Side-chain replacements in a minibinder for nitrogen regulatory protein P-II

The binder covers a surface of nitrogen regulatory protein P-II, from Nitrospirota, made mostly of loops, with parts of helices and a strand alongside. One loop presents phenylalanine, tyrosine and proline, another presents tryptophan and glutamine, and polar and charged residues complete the site.

Target sequence: MQMLMIVFRSSLKERVDELLRDCDVRQFTEINEAVGQGQSGPAEGAQFYPGTNTIVLVALDDAHVEKVAQAVQAWCRQVEDHPGWQRPSIRVFAFPCTQIA

Starting binder sequence, 94 residues: HPPPKRVTIRVYQLGPGRFFLEIVRDGMLITIEVDLPGAPPIEPNVDDDDPAVPPEEVAANPVLRELARAALRAIGLEGDDNVRVKVKVQARRR

Predicted starting complex, target first:
Amino acid sequence: MQMLMIVFRSSLKERVDELLRDCDVRQFTEINEAVGQGQSGPAEGAQFYPGTNTIVLVALDDAHVEKVAQAVQAWCRQVEDHPGWQRPSIRVFAFPCTQIA
Amino acid sequence: HPPPKRVTIRVYQLGPGRFFLEIVRDGMLITIEVDLPGAPPIEPNVDDDDPAVPPEEVAANPVLRELARAALRAIGLEGDDNVRVKVKVQARRR
């Protein structure tokens, strides 16, 4: 079992919700209005980002984590096929966990 | 006929006449800064985490019209008659 931590610019929430739904991730914890630095700077000249990040936390088995990881990677590849658009400001971390309750 | 291209524009006011736009289409993002010298301030909708400005209010507000035009220009859709635009005015984070 792994804890999946998905960190993304809040402006991408609708897309992330769709991705999670398509991967059968129905129950998760969401932390809104997180302030972050430096993970997805503007394409040109570092600028203060006035918005927030959102963090999704969900514990999944290894096969389910793989499904989500592949979906995120496919999304990032899709954007790379469109010149001029920015790579999605999304990072996905997975770490071992045990649910105690 | 093809379904409209859906574009969401999030607007943050950085200061007098200075705006930051997040433009999202099909899960793809562009950010731009737009300067409109002398523009009156725009007020965020603080009643909802993700409130959209009603289309009639966008059309009635010269600042929002210019920001939407600039956003569509940045993504090559200015003048396209098959685009549905949603404008969200966001509270600035410190």

The binder meets this surface mainly through its strands. Each trial compares a variant with the parent sequence, meaning the best design so far. Residues belong to the binder unless assigned to the target. All complexes here are computer models, and all outcomes are predictions rather than measurements.

Trial 1. Problem: If Arg25Ile were adopted, would it be worth keeping? Solution: No, predicted binding declines. Arg25, on the second strand, lies against target Trp85, whereas the isoleucine variant cannot be placed reliably on the target. Arginine's long chain and flat, charged tip may suit the indole ring better than a short, branched group does.

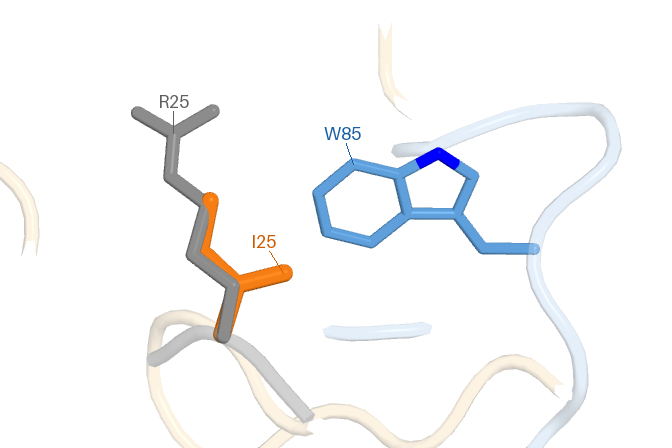
Arg25Ile beside target Trp85, with the old side chain in gray, the new one in orange and the target in blue. These views use one predicted model apiece and draw its polar contacts as dashes; the description keeps to bonds found in a majority of the models.

Trial 2. Problem: Should Arg25Gly/Arg94Glu be avoided? Solution: Yes, predicted binding drops sharply, and the binder's placement is uncertain. Glycine removes the side chain that meets target Trp85, while glutamate reverses the charge of a loop residue with no steady target partner. The first change is the likelier cause, given trial 1, but neither is tested alone.

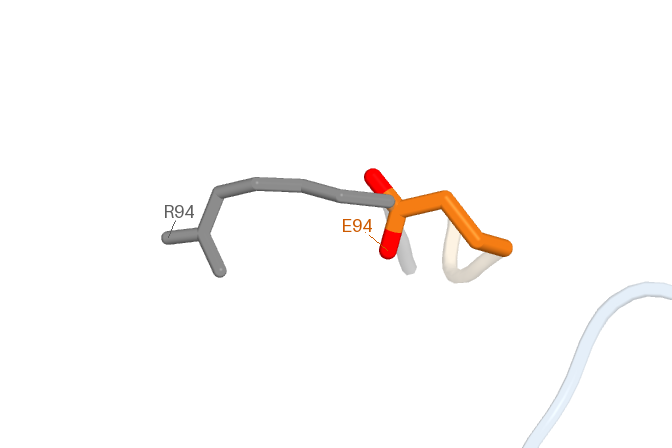
Arg94Glu, with no target residue near enough to be drawn.

Trial 3. Problem: Suppose Gly27Tyr/Glu33Arg were present. Would this be a poorer binder? Solution: No, it is predicted to be about as good as before. In its loop, Tyr27 keeps the backbone hydrogen bond to target Trp75 and adds packing against target Arg15 and Trp75. Position 33, on the third strand, gives up a faint contact with target Gln47, and Glu22 loses its hold on target Tyr49. Gains and losses may cancel, and the parent sequence stays unchanged.

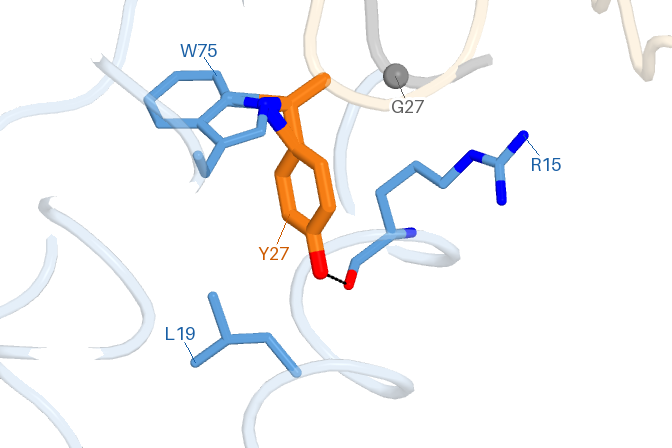
Gly27Tyr with target Arg15, Leu19 and Trp75.

Trial 4. Problem: Does Glu33Asp improve binding to the target? Solution: No, it is roughly neutral in the prediction and is not kept. The binder's Glu33 only grazes target Gln47, so shortening it probably sacrifices little. Elsewhere, Glu22 stops packing against target Ser11 and Lys88 loses its salt bridge to target Glu14, with no evident net cost.

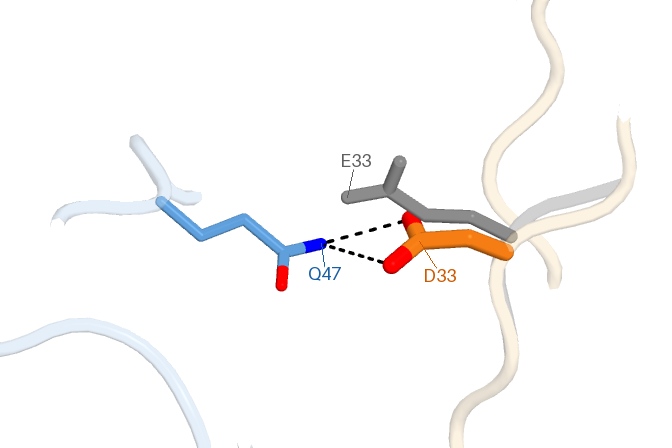
Glu33Asp near target Gln47.

Trial 5. Problem: Does Arg92Val favor binding or disfavor it? Solution: The prediction favors it, and Val92 joins the parent sequence. In the binder's terminal loop, arginine hardly meets target Pro50, while valine rests against it. A compact nonpolar side chain plausibly fits the proline ring better. The gain comes despite the same losses at Glu22 and Lys88 as in trial 4.

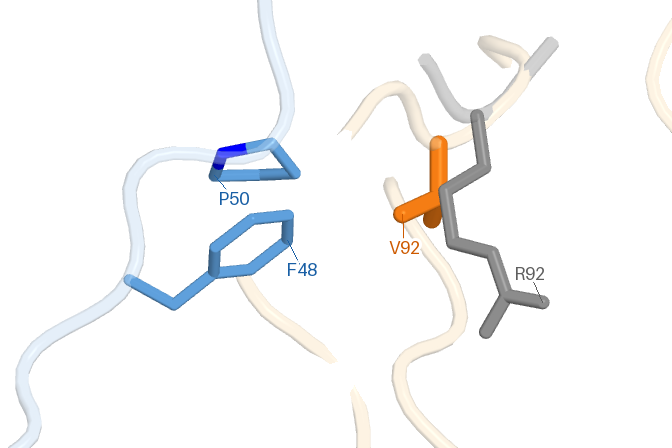
Arg92Val with target Phe48 and Pro50.

Trial 6. Problem: If Arg93Gly were adopted, would it be worth keeping? Solution: No, modeled binding declines. Loop residue Arg93 lies against target Gly51 and Thr52 and makes a backbone-to-backbone hydrogen bond with target Pro50. Glycine merely brushes target Gly51, and neighboring Val92 comes away from target Pro50. New packing by Leu14 and Thr31 does not compensate, perhaps because glycine leaves the loop too flexible.

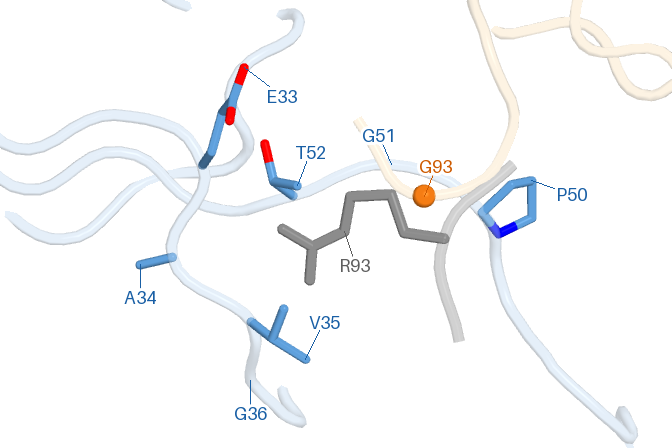
Arg93Gly with target residues including Glu33, Pro50, Gly51 and Thr52.

Trial 7. Problem: Should Val24Tyr/Val92Phe be avoided? Solution: Yes, computed binding falls steeply. In the parent sequence, Val24 on the second strand touches target Ser11, and Val92 touches target Pro50. With both enlarged to aromatic residues, no dependable bound arrangement emerges. Crowding is a reasonable guess, though it cannot be assigned to either position.

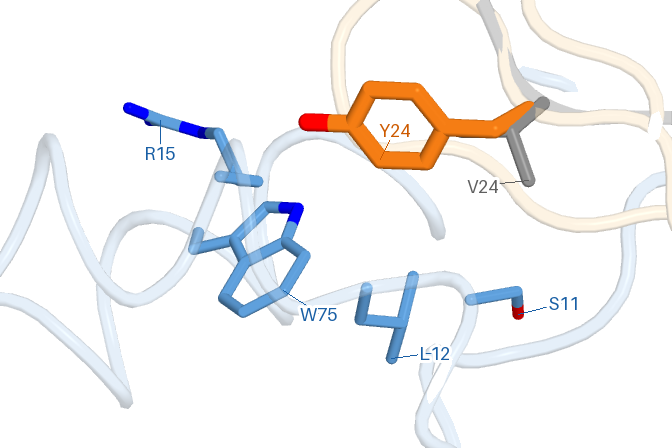
Val24Tyr with target Ser11, Leu12, Arg15 and Trp75.

Trial 8. Problem: Suppose Gly27Pro were present. Would this be a poorer binder? Solution: Yes, it is predicted to be poorer. Proline keeps the backbone hydrogen bond to target Trp75 and adds contact with target Gln78. Nearby, Asp26 gains a salt bridge to target Arg15 but approaches the like charge of target Glu18, and Val24 leaves target Ser11. Proline's rigid ring may force the loop into a less suitable shape.

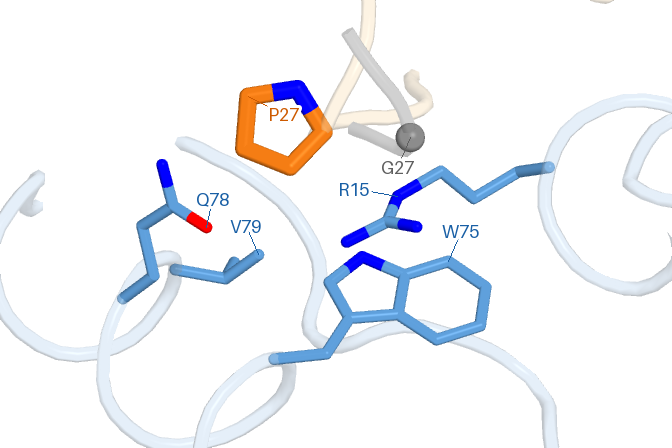
Gly27Pro with target Arg15, Trp75, Gln78 and Val79.

Trial 9. Problem: Does Tyr12Leu improve binding to the target? Solution: No, it makes predicted binding worse. Tyr12, on the first strand, covers target Pro50 and Gly51, which leucine scarcely reaches. Although some packing appears elsewhere, Arg93 loses its backbone hydrogen bond to target Pro50, and Arg10 parts from target Ser11. A broad aromatic ring seems the better match for this proline and glycine surface.

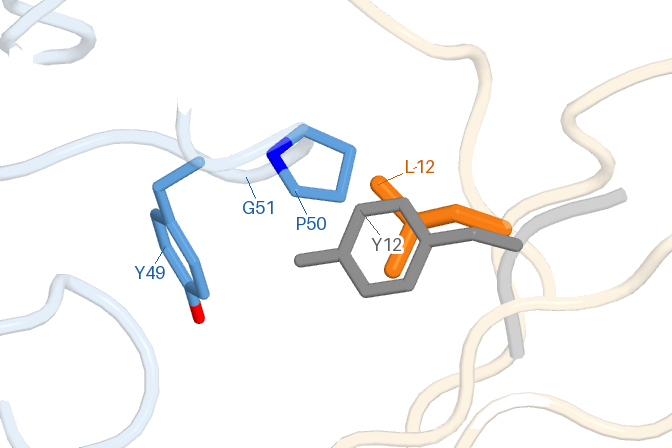
Tyr12Leu with target Tyr49, Pro50 and Gly51.

Trial 10. Problem: Does Thr31Asp favor binding or disfavor it? Solution: It favors binding in the model, and Asp31 is carried forward with Val92. On the third strand, threonine's hydrogen bond to target Gln86 gives way to a salt bridge with target Arg9. This charge pairing probably drives the gain. Leu29 also settles against target Arg9 and Leu12, and Asp26 gains a backbone hydrogen bond to target Gln78, while Val24 leaves target Ser11.

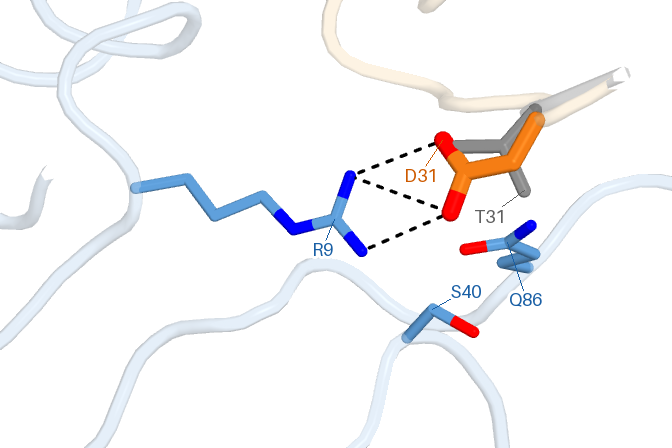
Thr31Asp with target Arg9, Ser40 and Gln86.

Trial 11. Problem: If Glu22Lys/Asp31Leu were adopted, would the pair be worth keeping? Solution: No, predicted binding declines greatly, and the complex cannot be modeled with confidence. In the parent sequence, both acids form salt bridges with target Arg9, and Glu22, on the second strand, also hydrogen-bonds to target Ser11 and Tyr49. Removing both negative charges and adding a positive one likely makes this patch incompatible with the arginine, though each replacement's share is unknown.

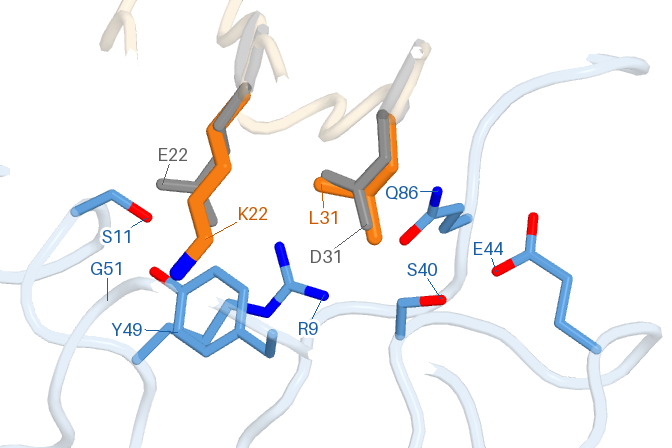
Glu22Lys/Asp31Leu laid onto the parent sequence's pose, with target residues including Arg9, Ser11, Tyr49 and Gln86.

Trial 12. Problem: Should Ile75Val be avoided? Solution: Yes, binding is expected to drop. From the second helix, either side chain reaches target Trp85, but valine is one carbon smaller and may cover the ring less fully. Asp26 also loses its backbone hydrogen bond to target Gln78, while Glu22 gains packing against target Ser11.

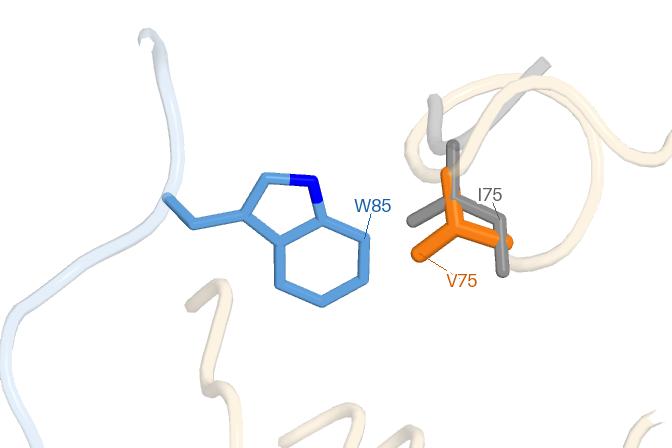
Ile75Val beside target Trp85.

Trial 13. Problem: Suppose Val92Arg were present. Would this be a poorer binder? Solution: Yes, a poorer one by prediction. Val92 now sits against both Phe48 and Pro50 of the target, whereas arginine only skims the proline. A new backbone hydrogen bond from Asp26 to target Arg15 does not make up the difference. As in trial 5, compact nonpolar packing appears useful here.

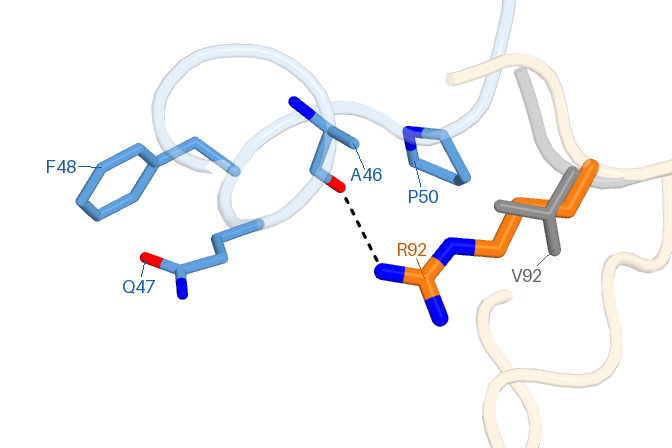
Val92Arg with target Ala46, Gln47, Phe48 and Pro50.

Trial 14. Problem: Does Phe20Tyr/Arg93His improve binding to the target? Solution: No, computed binding worsens. On the second strand, Tyr20 meets target Tyr49 and Pro50 as phenylalanine does. His93 keeps the backbone bond to target Pro50 and the contact with target Thr52, and adds one with target Val35, but lacks arginine's salt bridge to target Glu33. Asp26 also loses its bond to target Gln78. The missing charge pair may matter, but a cost from tyrosine's hydroxyl cannot be excluded.

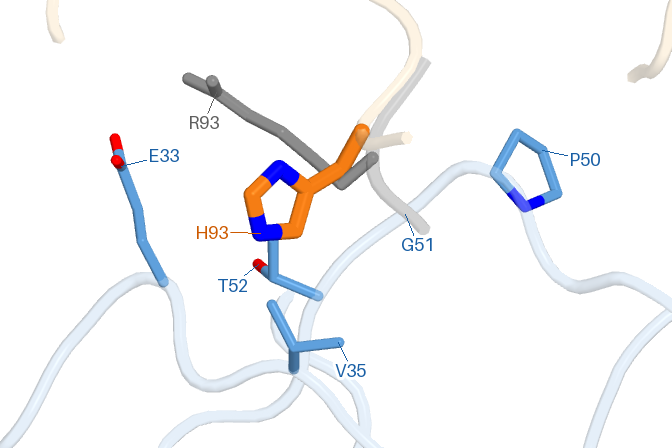
Arg93His with target Glu33, Val35, Pro50, Gly51 and Thr52.

Trial 15. Problem: Does Asp31Glu/Ile75Leu favor binding or disfavor it? Solution: The prediction strongly disfavors it. Glu31 still pairs with target Arg9, and Leu75 still meets target Trp85, so the direct contacts do not explain the large decline. Among other shifts, Glu22 loses its hydrogen bond and packing with target Tyr49, and Asp26 its bond to target Gln78. Altered length or branching may disturb neighboring residues, and either replacement could be responsible.

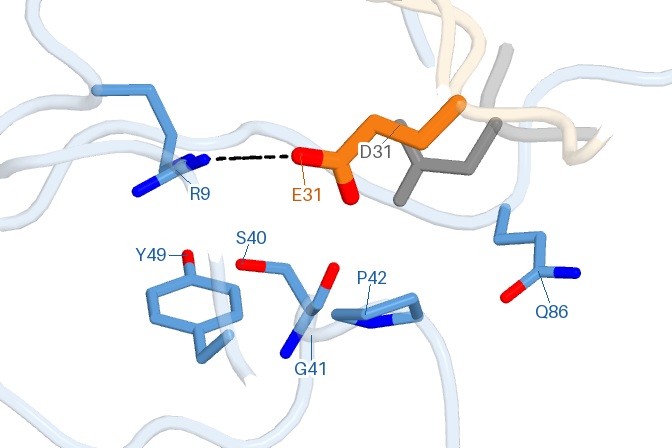
Asp31Glu with target residues including Arg9, Tyr49 and Gln86.

Trial 16. Problem: If Tyr12Leu were adopted now, with Asp31 present, would it be worth keeping? Solution: No, modeled binding declines sharply. Leucine reaches target Pro50 but loses tyrosine's contact with target Gly51, and contacts around target Ser11 rearrange. This again suggests a need for the ring's breadth, although it is unclear why the penalty exceeds that in trial 9.

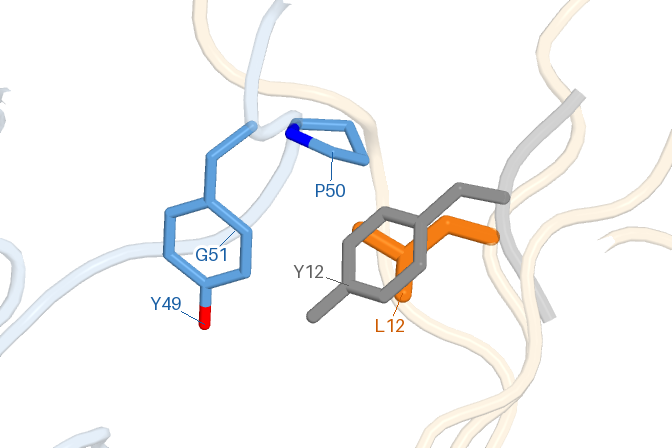
Tyr12Leu beside target Tyr49, Pro50 and Gly51.

Trial 17. Problem: Should Arg10Phe/Ile30Arg be avoided? Solution: No, it boosts predicted binding, and both replacements are kept. Like the residues they replace, Phe10 on the first strand touches target Ser11, and Arg30 on the third touches target Trp85. Asp31 gains packing and a backbone hydrogen bond with target Gln86, while Asp26 loses its bond to target Gln78. Arginine may add cation-pi attraction to the tryptophan, and phenylalanine may pack more snugly, but their contributions cannot be separated.

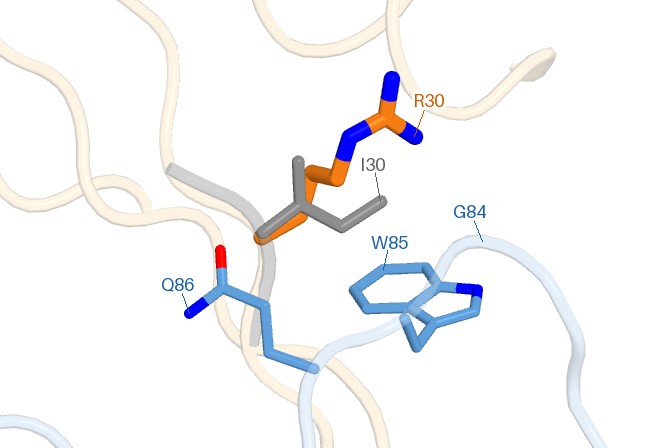
Ile30Arg with target Gly84, Trp85 and Gln86.

The best design overall carries Arg10Phe/Ile30Arg/Thr31Asp/Arg92Val. Its interface is modeled with confidence, and it is predicted to bind far better than the starting design.

Final binder sequence: HPPPKRVTIFVYQLGPGRFFLEIVRDGMLRDIEVDLPGAPPIEPNVDDDDPAVPPEEVAANPVLRELARAALRAIGLEGDDNVRVKVKVQAVRR

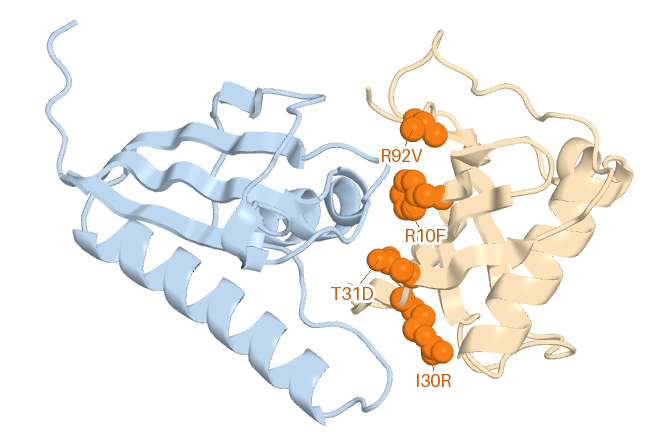
The whole final complex, with the target in pale blue, the binder in pale orange and side chains that differ from the start as orange spheres.

The predictions favor a binder that serves three parts of this target. Against the target loop from Phe48 to Thr52, they favor nonpolar cover from aromatic Tyr12 and compact Val92, accompanied by Leu14 and Phe20. Arg93 adds a backbone hydrogen bond to target Pro50 and a salt bridge to target Glu33. Opposite target Arg9, they favor acids: Asp31, together with Glu22, which also bonds to target Ser11 and Tyr49. Around target Trp85, they favor long or nonpolar side chains, supplied by Arg25, Met28, Arg30 and Ile75, while Leu29 and Asp31 make backbone hydrogen bonds with target Gln86. Phe10 and Arg30 are supported only as a pair, and the roles of Leu14, Met28 and Leu29 rest on modeled contacts alone.

The predictions argue against leucine at binder position 12, isoleucine at 25, proline at 27, valine at 75, arginine at 92 and glycine at 93. They also disfavor removing both acids at 22 and 31, or placing aromatic rings at both 24 and 92. Even conservative pairs, Asp31Glu/Ile75Leu and Phe20Tyr/Arg93His, fare poorly in the models, which suggests that this surface is sensitive to side-chain length and shape as well as charge.